A lysine on a loop is the landmark of this site on the YbjN domain-containing protein from Segatella hominis. The starting 74-residue minibinder hydrogen-bonded to it from its second helix, while that helix and two strands covered a neighboring hydrophobic patch rimmed with charges. Plausible as they may look, all structures and binding effects here were computed, not measured.

Target: MEKNKQLVMKVLKDMGYEPELDSDQDIRLCVEMKRFYFFMPDDEEECYVNLVLPQFTDIKEGKEIIALAACNIITRDMKFLKVYVDKNHESVSASCEFIYTDEDSLRENIVNSMEVMGIVRTFYKRKCAELEN

Starting binder: MTPEEAEEMRRRAENNPELQARAERLRTFMSGIIGRDHLEVFAGIDEDGTAYLIITDKDGEVVTALEVSFSSLQ

Here is the predicted structure of the unmutated complex.
């Protein structure tokens, strides 16, 4: 396991999470029935994380335009967060990307990202409901 | 939640600087939505000692509550 992945695993465990490596050597963890992935580059000198909450909600048939509008509004109005319709147009995902310089900055970025990710589904669904009225 | 219950939860959290800082950061991250939807974000601790970041709408109704882990909570 690369040194940069080892540090992220350590910080997540120190924060009380239970991260694991999947078969592709990607870091994942489950919090409140949500599965998060921490994608990292192969270059162990690159201190970068793409934190993803994949497929956090489905897009009902005929609701693609509403989903796109809600994604745009949430991404525009919430810092740190990208929300997007998946390529198959069947679901919505969220991503927070960051770089870090040391263990403390890594921890701070994870705290902020996980808090924003913890509310994204609620505010996405709230915006969808508003747009349908 | 009644105004009295909300005040008590806020009071329990007012001397918790880490939780207050988290609430302020979440408030900053949501700044684009807060003004449009007239939301409020505050830190609270319930009767059992569980810490939350709480988001309410213009009528004071809870939109969502995010439980936060905090090693000093009882």
């Amino acid at each position: 396991m690369e040194k940069n992945k080892q540090l992220v695993m350590k910080v997540l465990k120190d924060m009380g999470y239970e991260p694991e490596l999947d078969s592709d050597q990607d870091i994942r963890l489950c919090v409140e029935m949500k599965r998060f992935y921490f994608f990292m580059p192969d270059d162990e000198e690159e201190c970068y994380v793409n934190l993803v909450l994949p497929q956090f909600t489905d897009i009902k048939e005929g609701k693609e335009i509403i989903a796109l509008a809600a994604c745009n509004i949430i991404t525009r109005d919430m810092k740190f967060l990208k929300v997007y319709v998946d390529k198959n147009h069947e679901s919505v995902s969220a991503s927070c990307e960051f770089i870090y310089t040391d263990e403390d900055s890594l921890r701070e970025n994870i705290v902020n990202s996980m808090e924003v990710m913890g509310i994204v589904r609620t505010f996405y669904k709230r915006k969808c409901a508003e747009l349908e009225n | 939640m009644t105004p009295e219950e909300a005040e008590e939860m806020r009071r329990r959290a007012e001397n918790n600087p880490e939780l207050q800082a988290r609430a302020e950061r979440l408030r900053t991250f949501m700044s684009g939505i807060i003004g449009r939807d007239h939301l409020e974000v505050f830190a609270g601790i319930d009767e059992d000692g569980t810490a939350y970041l709480i988001i309410t709408d213009k009528d004071g109704e809870v939109v969502t509550a995010l439980e936060v882990s905090f090693s000093s909570l009882q």

That lysine is the target's K79. Edits always refer to the binder. Each trial was compared with the parent, the best design so far, and its edits were carried forward only if it improved on that parent.

## Trial 1: M30R

Applied to the parent, M30R was predicted to disfavor binding heavily. M30, on helix 2, had rested against the target's I119 and F123, and the arginine variant could not be placed reliably. A charge probably fit badly in that greasy patch.

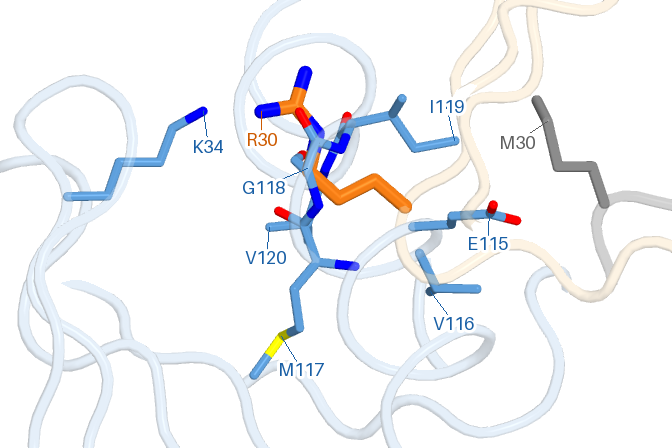
M30R overlaid on the parent's pose near the target's V116 and I119, with the old side chain gray, the new one orange and target residues blue. These views use one predicted model apiece and draw its polar contacts as dashes; some don't hold up in repeat predictions, and the text doesn't count them.

## Trial 2: R22S

R22S was predicted to leave a poorer binder than the parent. R22, on helix 2, had formed a salt bridge with the target's E115. Serine is short and neutral, so losing that pairing may explain why the modelled complex became uncertain.

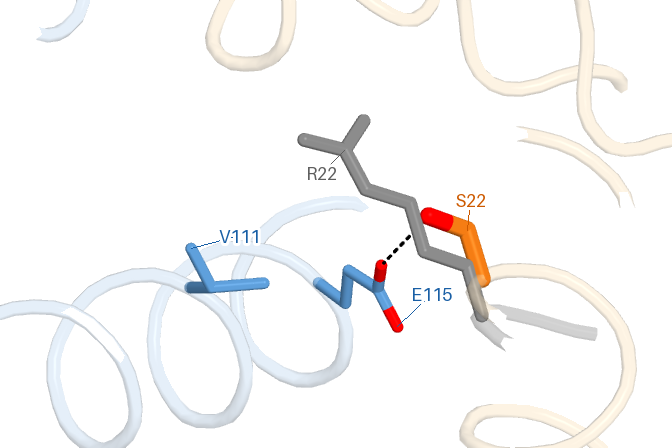
R22S with the target's V111 and E115.

## Trial 3: F29Y and M30I

In the F29Y and M30I variant, the computed hold on the target was weaker. Y29 kept the phenylalanine's contacts, adding packing on the target's F80 and a hydrogen bond to N112. I30 still reached I119 but traded F123 for M78. Farther along helix 2, S31 and G32 lost their hydrogen bonds to the target's K79 and D77. Those losses may have outweighed the gains, though neither edit can be blamed alone.

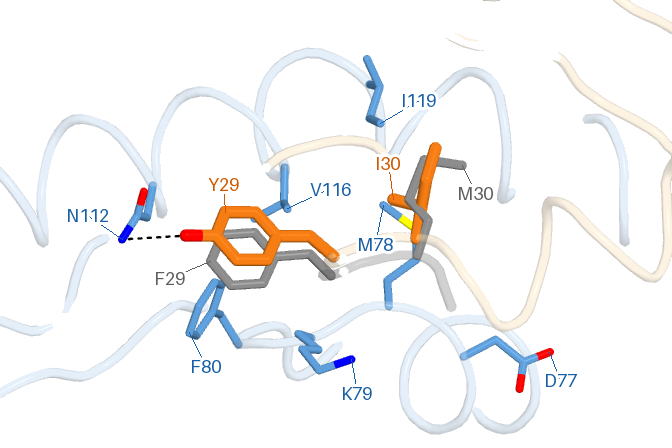
F29Y and M30I with the target's M78, K79, F80, N112 and I119.

## Trial 4: G32N

After G32N, predicted affinity was far lower. G32, on helix 2, had made a backbone-to-backbone hydrogen bond with the target's D77, and the variant had no dependable pose. Such a close approach may leave no room for a side chain.

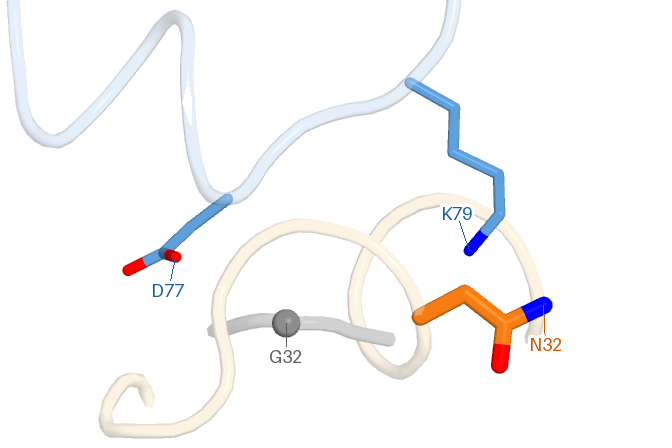
G32N overlaid on the parent's pose beside the target's D77 and K79.

## Trial 5: R22M and G32K

For R22M with G32K, modelled binding was much lower. No convincing complex emerged. Methionine could not replace the salt bridge to the target's E115, and lysine put a long side chain where glycine had met D77. Both fit the earlier single edits, but their shares were not separated.

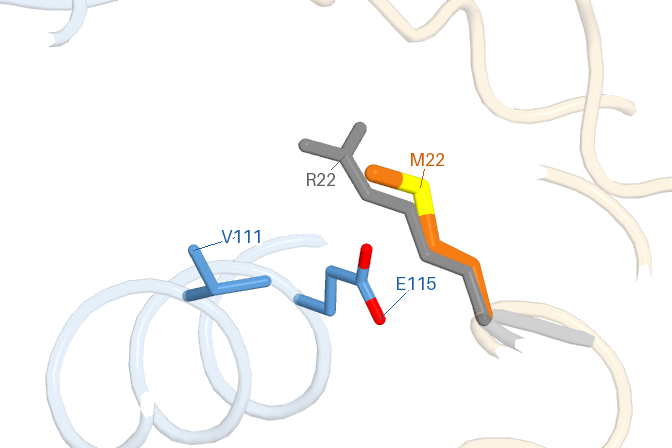
R22M overlaid on the parent's pose near the target's V111 and E115.

## Trial 6: I33F and I55W

My reading of the prediction is that I33F with I55W greatly weakened binding. I33, on helix 2, had touched the target's D77 and M78, while I55, on strand 2, lay against I119 and F123. The variant's placement was unreliable, perhaps because two larger, rigid rings crowded the interface.

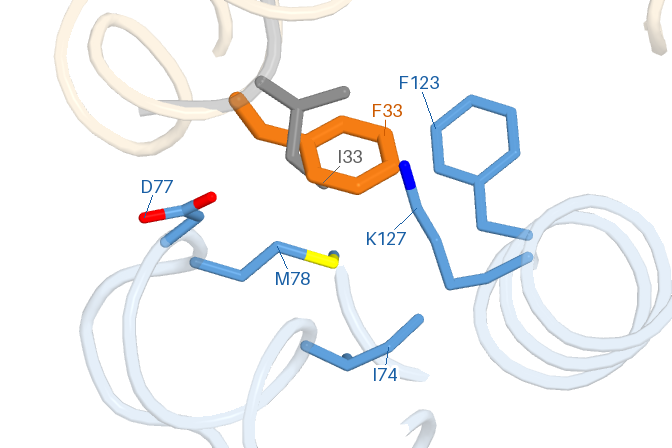
I33F with the target's I74, D77, M78 and F123.

## Trial 7: I33L and D57E

Applied together, I33L and D57E sharply disfavored binding in the model. Leucine moved the branch point of the side chain facing the target's D77 and M78, and glutamate lengthened a loop residue that had only grazed R126. Both edits were chemically mild, yet the pose became uncertain, and the old contacts do not explain why.

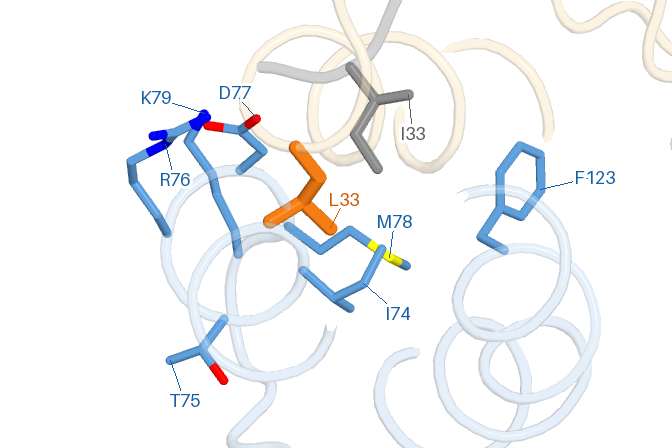
I33L overlaid on the parent's pose near the target's D77, M78 and F123.

## Trial 8: R25M and M30V

R25M with M30V was predicted to leave a much poorer binder. R25, on helix 2, had merely brushed the target's N112, whereas M30 had been seated on I119 and F123. Valine may have been too short for that patch, but without a trustworthy pose or separate edits, this stayed conjecture.

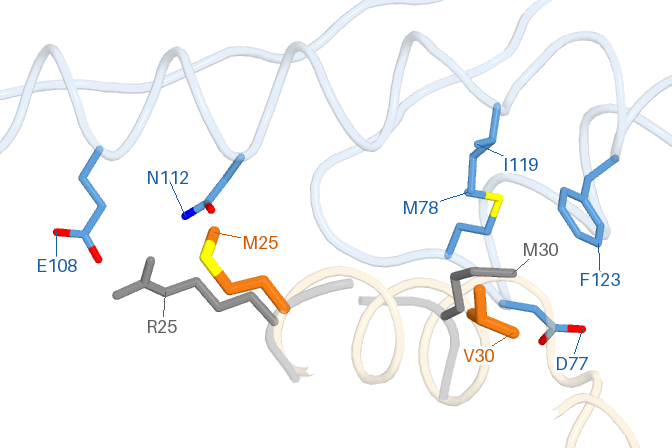
M30V and R25M overlaid on the parent's pose with the target's E108, N112, I119 and F123.

## Trial 9: V63P

In the V63P variant, the predicted hold was far weaker. V63, on strand 3, had leaned on the target's F123 and R126, and with proline the binder found no clear position. Proline lacks an amide hydrogen and restricts the backbone, so it probably distorted the strand.

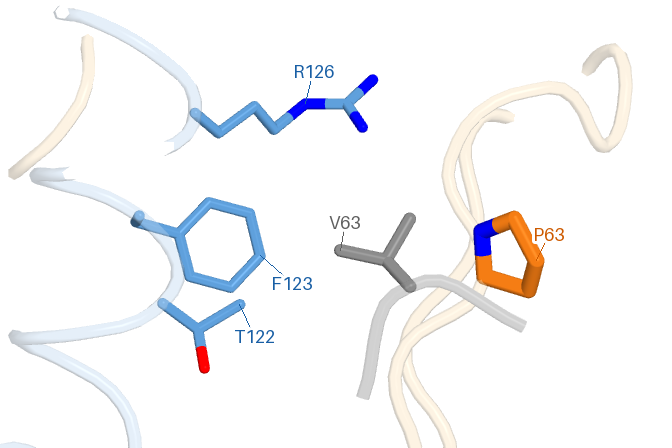
V63P with the target's T122, F123 and R126.

## Trial 10: T28Y and V63I

After T28Y and V63I, computed affinity was higher, and this variant became the parent. On helix 2, Y28 kept the backbone hydrogen bond to the target's K79 and now packed against it too, as a ring can against lysine's long stem. I63 held F123 and R126 with one more carbon than valine.

Elsewhere, the binder's L66 picked up G118, while its D37 lost a salt bridge to R126 and its T64 left T122. Better packing plausibly paid for those losses, with the credit belonging to the pair.

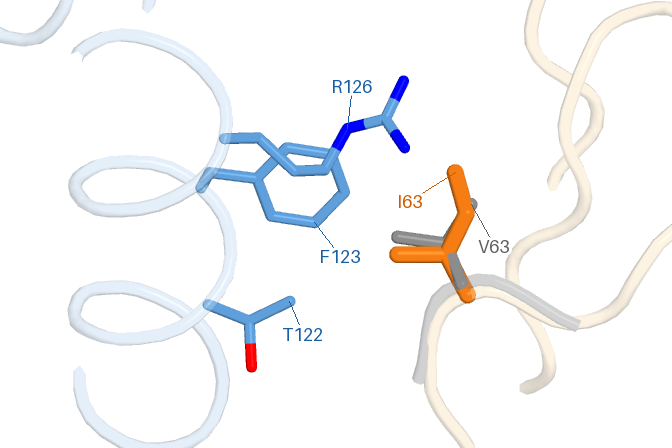
V63I with the target's T122, F123 and R126.

## Trial 11: I33V and D37H

For I33V with D37H, predicted binding was far lower, and the pose was unresolved. In the new parent, I33 touched the target's D77, M78 and F123, so valine may have left a gap. Histidine removed a helix 2 charge that had sat awkwardly near the target's E130, but any relief was not enough.

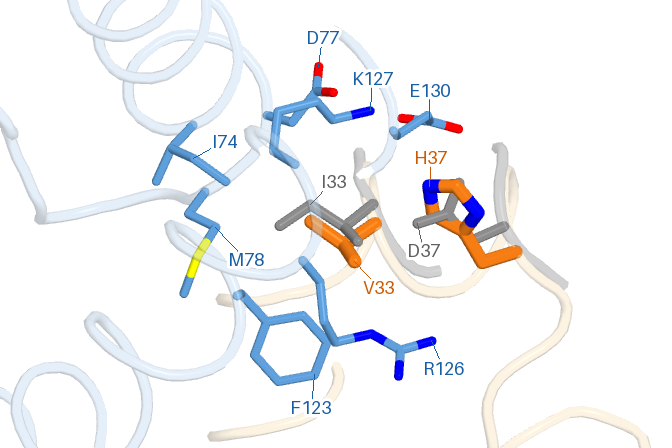
I33V and D37H with the target's D77, M78, F123 and E130.

## Trial 12: M30Q and I33A

Going by the calculation, M30Q with I33A weakened binding severely. These residues had together covered the target's M78, I119 and F123. One became polar and the other shrank to a methyl group, which likely stripped away much of the hydrophobic contact. No credible arrangement remained.

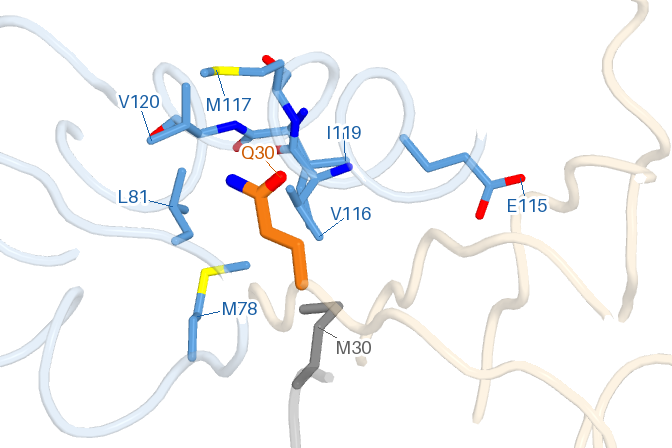
M30Q overlaid on the parent's pose near the target's M78, V116 and I119.

## Trial 13: I33M and S72V

Applied to the parent, I33M with S72V was predicted to favor binding, and both were carried forward. M33 kept the packing on the target's D77, M78 and F123 and added a backbone-to-backbone hydrogen bond with D77. Loop residue 72 made no lasting contact before or after. The binder's D37 gained a salt bridge to K127, although its E67 came near the target's like-charged E32.

Flexible, unbranched methionine may have let the helix settle more closely, but it was never tested without S72V.

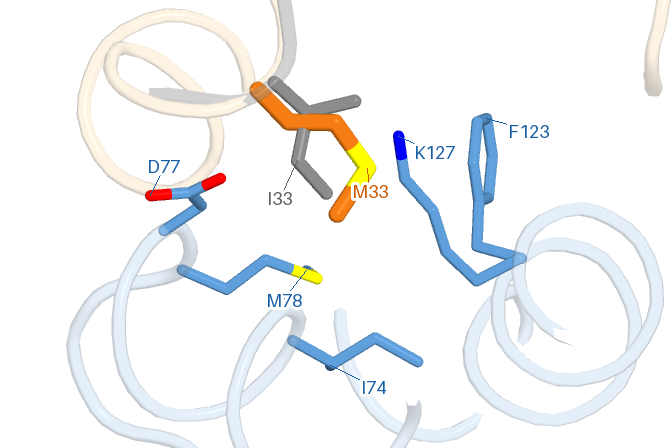
I33M with the target's I74, D77, M78, F123 and K127.

## Trial 14: R36K and F70A

R36K with F70A was predicted to leave the binder about unchanged, so the parent stayed. On helix 2, lysine reproduced arginine's salt bridge to the target's D77 and its unfavorable closeness to R76, suggesting that either cation could serve. Loop residue 70 had no steady partner in either form. The binder's V72 gained packing on V111, while its M33 lost the backbone bond to D77.

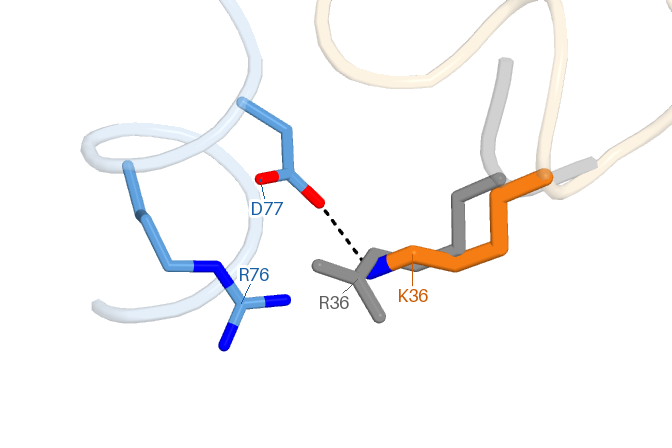
R36K with the target's R76 and D77.

## Trial 15: L53P

In the L53P variant, the modelled hold was much weaker. L53, on strand 2, had hardly reached the target's E115, and proline made no stable contact. The larger changes lay elsewhere: the binder's L66 came off E115 and G118, and its R25 lost a salt bridge the parent made to E108. New contacts with K79, T122 and K127 did not compensate. Proline probably disturbed the sheet supporting the interface.

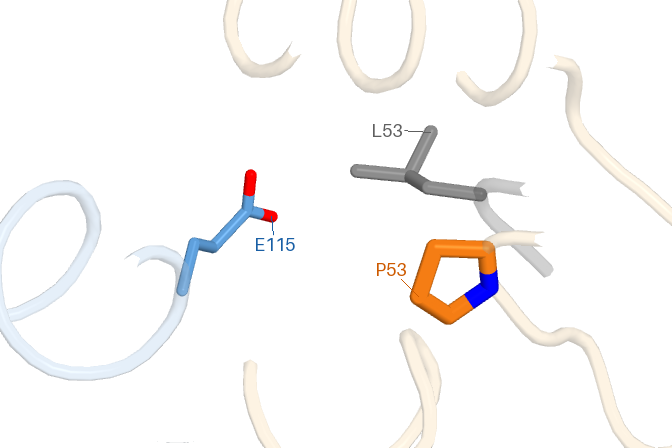
L53P with the target's E115.

## Trial 16: D37S and L66H

After D37S and L66H, expected affinity was far lower. S37 escaped the repulsion from the target's E130 but gave up the salt bridge to K127. On strand 3, H66 kept leucine's contact with G118 and lost the one with E115. Either loss could have mattered, and a polar ring may have suited that spot less well than leucine.

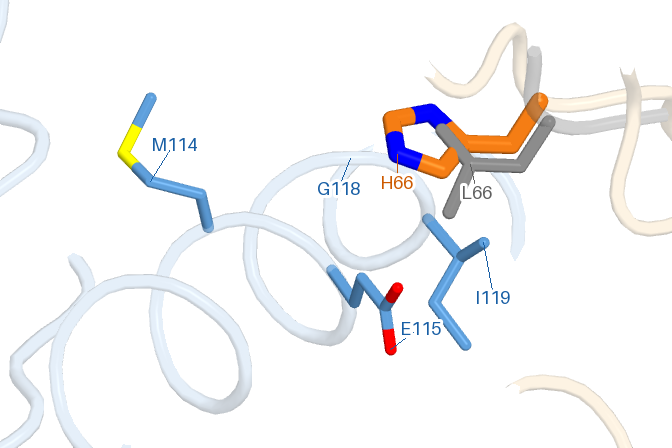
L66H with the target's M114, E115, G118 and I119.

## Trial 17: S69P

For S69P, predicted binding was higher, making this the new parent. The loop serine had lacked a steady partner, and proline only skimmed the target's Y17. However, the binder's S71 now packed on M15 and hydrogen-bonded to its backbone, and its R22 gained a salt bridge to E108. Proline may have stiffened the loop in a shape that presented its neighbors to the target.

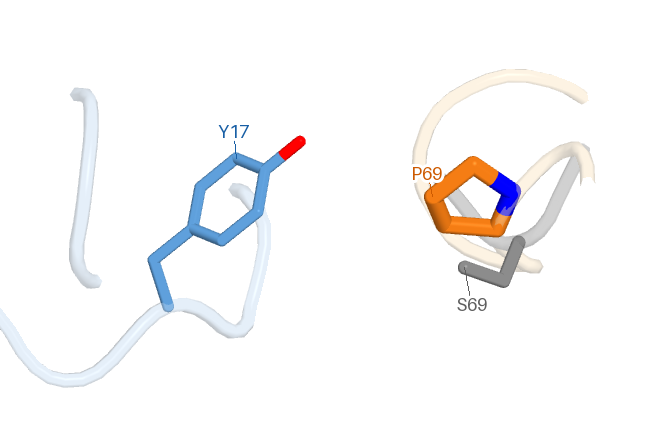
S69P with the target's Y17.

## Trial 18: N15D and F29L

I take the prediction to mean that N15D with F29L weakened binding. L29 preserved the backbone bond to the target's K79 and the packing on F80, N112 and V116. Binder residue 15, in a loop, had no regular contact either way. Yet the binder's R22 lost E108 and N112, and its V72 lost V111, pointing to an indirect shift that the edited residues' contacts do not explain.

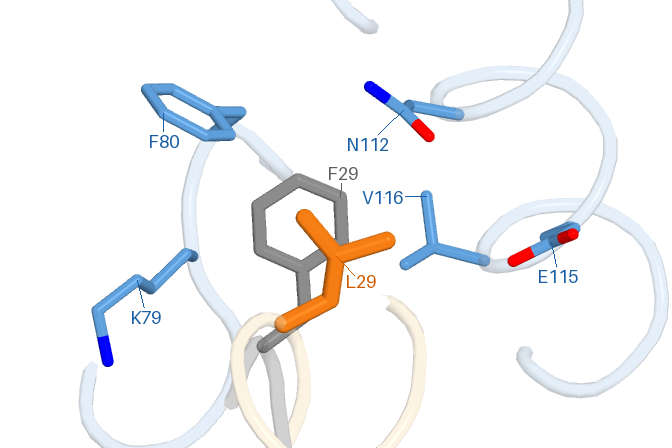
F29L with the target's K79, F80, N112 and V116.

## Trial 19: R25Q and F29L

Applied to the parent, R25Q with F29L was roughly binding-neutral in the model, and neither was kept. Q25 gave up the salt bridge to the target's E108 but retained a hydrogen bond to N112 and added packing there. L29 again matched phenylalanine's contacts. Leucine thus looked tolerable, casting suspicion on N15D in the previous trial, unless R25Q masked a cost here.

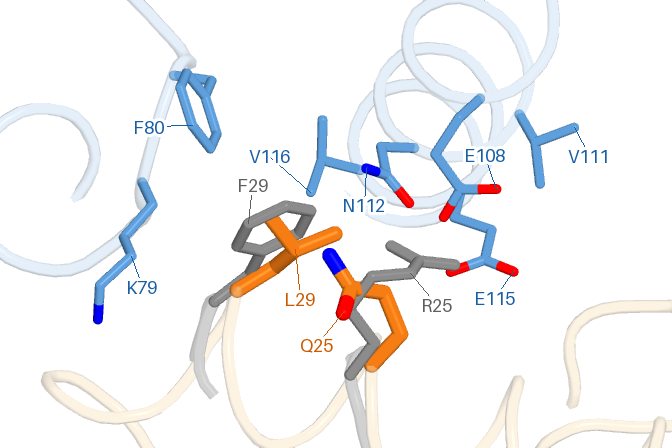
F29L and R25Q with the target's K79, F80, E108, N112 and V116.

## What the target wants

The overall best design came from trial 17. It carried T28Y, I33M, V63I, S69P and S72V, had a confidently modelled interface, and was predicted to bind far better than the start.

Final binder: MTPEEAEEMRRRAENNPELQARAERLRYFMSGMIGRDHLEVFAGIDEDGTAYLIITDKDGEVITALEVPFSVLQ

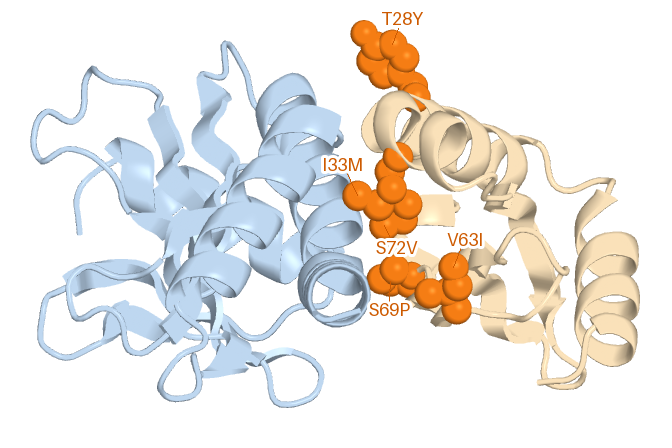
The final complex, with the target pale blue, the binder pale orange and side chains that differ from the start as orange spheres.

The predictions favored hydrophobic cover for the target's M78, I119 and F123, with methionines at binder positions 30 and 33, isoleucines at 55 and 63, and L39 alongside. Along the target's D77 to F80 stretch, they favored close backbone hydrogen bonding, with glycine at 32, tyrosine at 28 against K79, and phenylalanine or possibly leucine at 29. Support for Y28, M33 and I63 came only from paired edits.

At the rim, the favored design set R22 against the target's E108 and E115, a cation at 36 against D77, D37 against K127, and L66 over E115 and G118. The charge at 25 looked more negotiable. Proline suited loop position 69, with S71 and V72 reaching the target's M15 and V111.

The predictions argued against charge at 30, a side chain at 32, loss of the arginine at 22, and proline at strand positions 53 or 63. Less directly, they discouraged shrinking residues 30 and 33 or putting large rings at 33 and 55.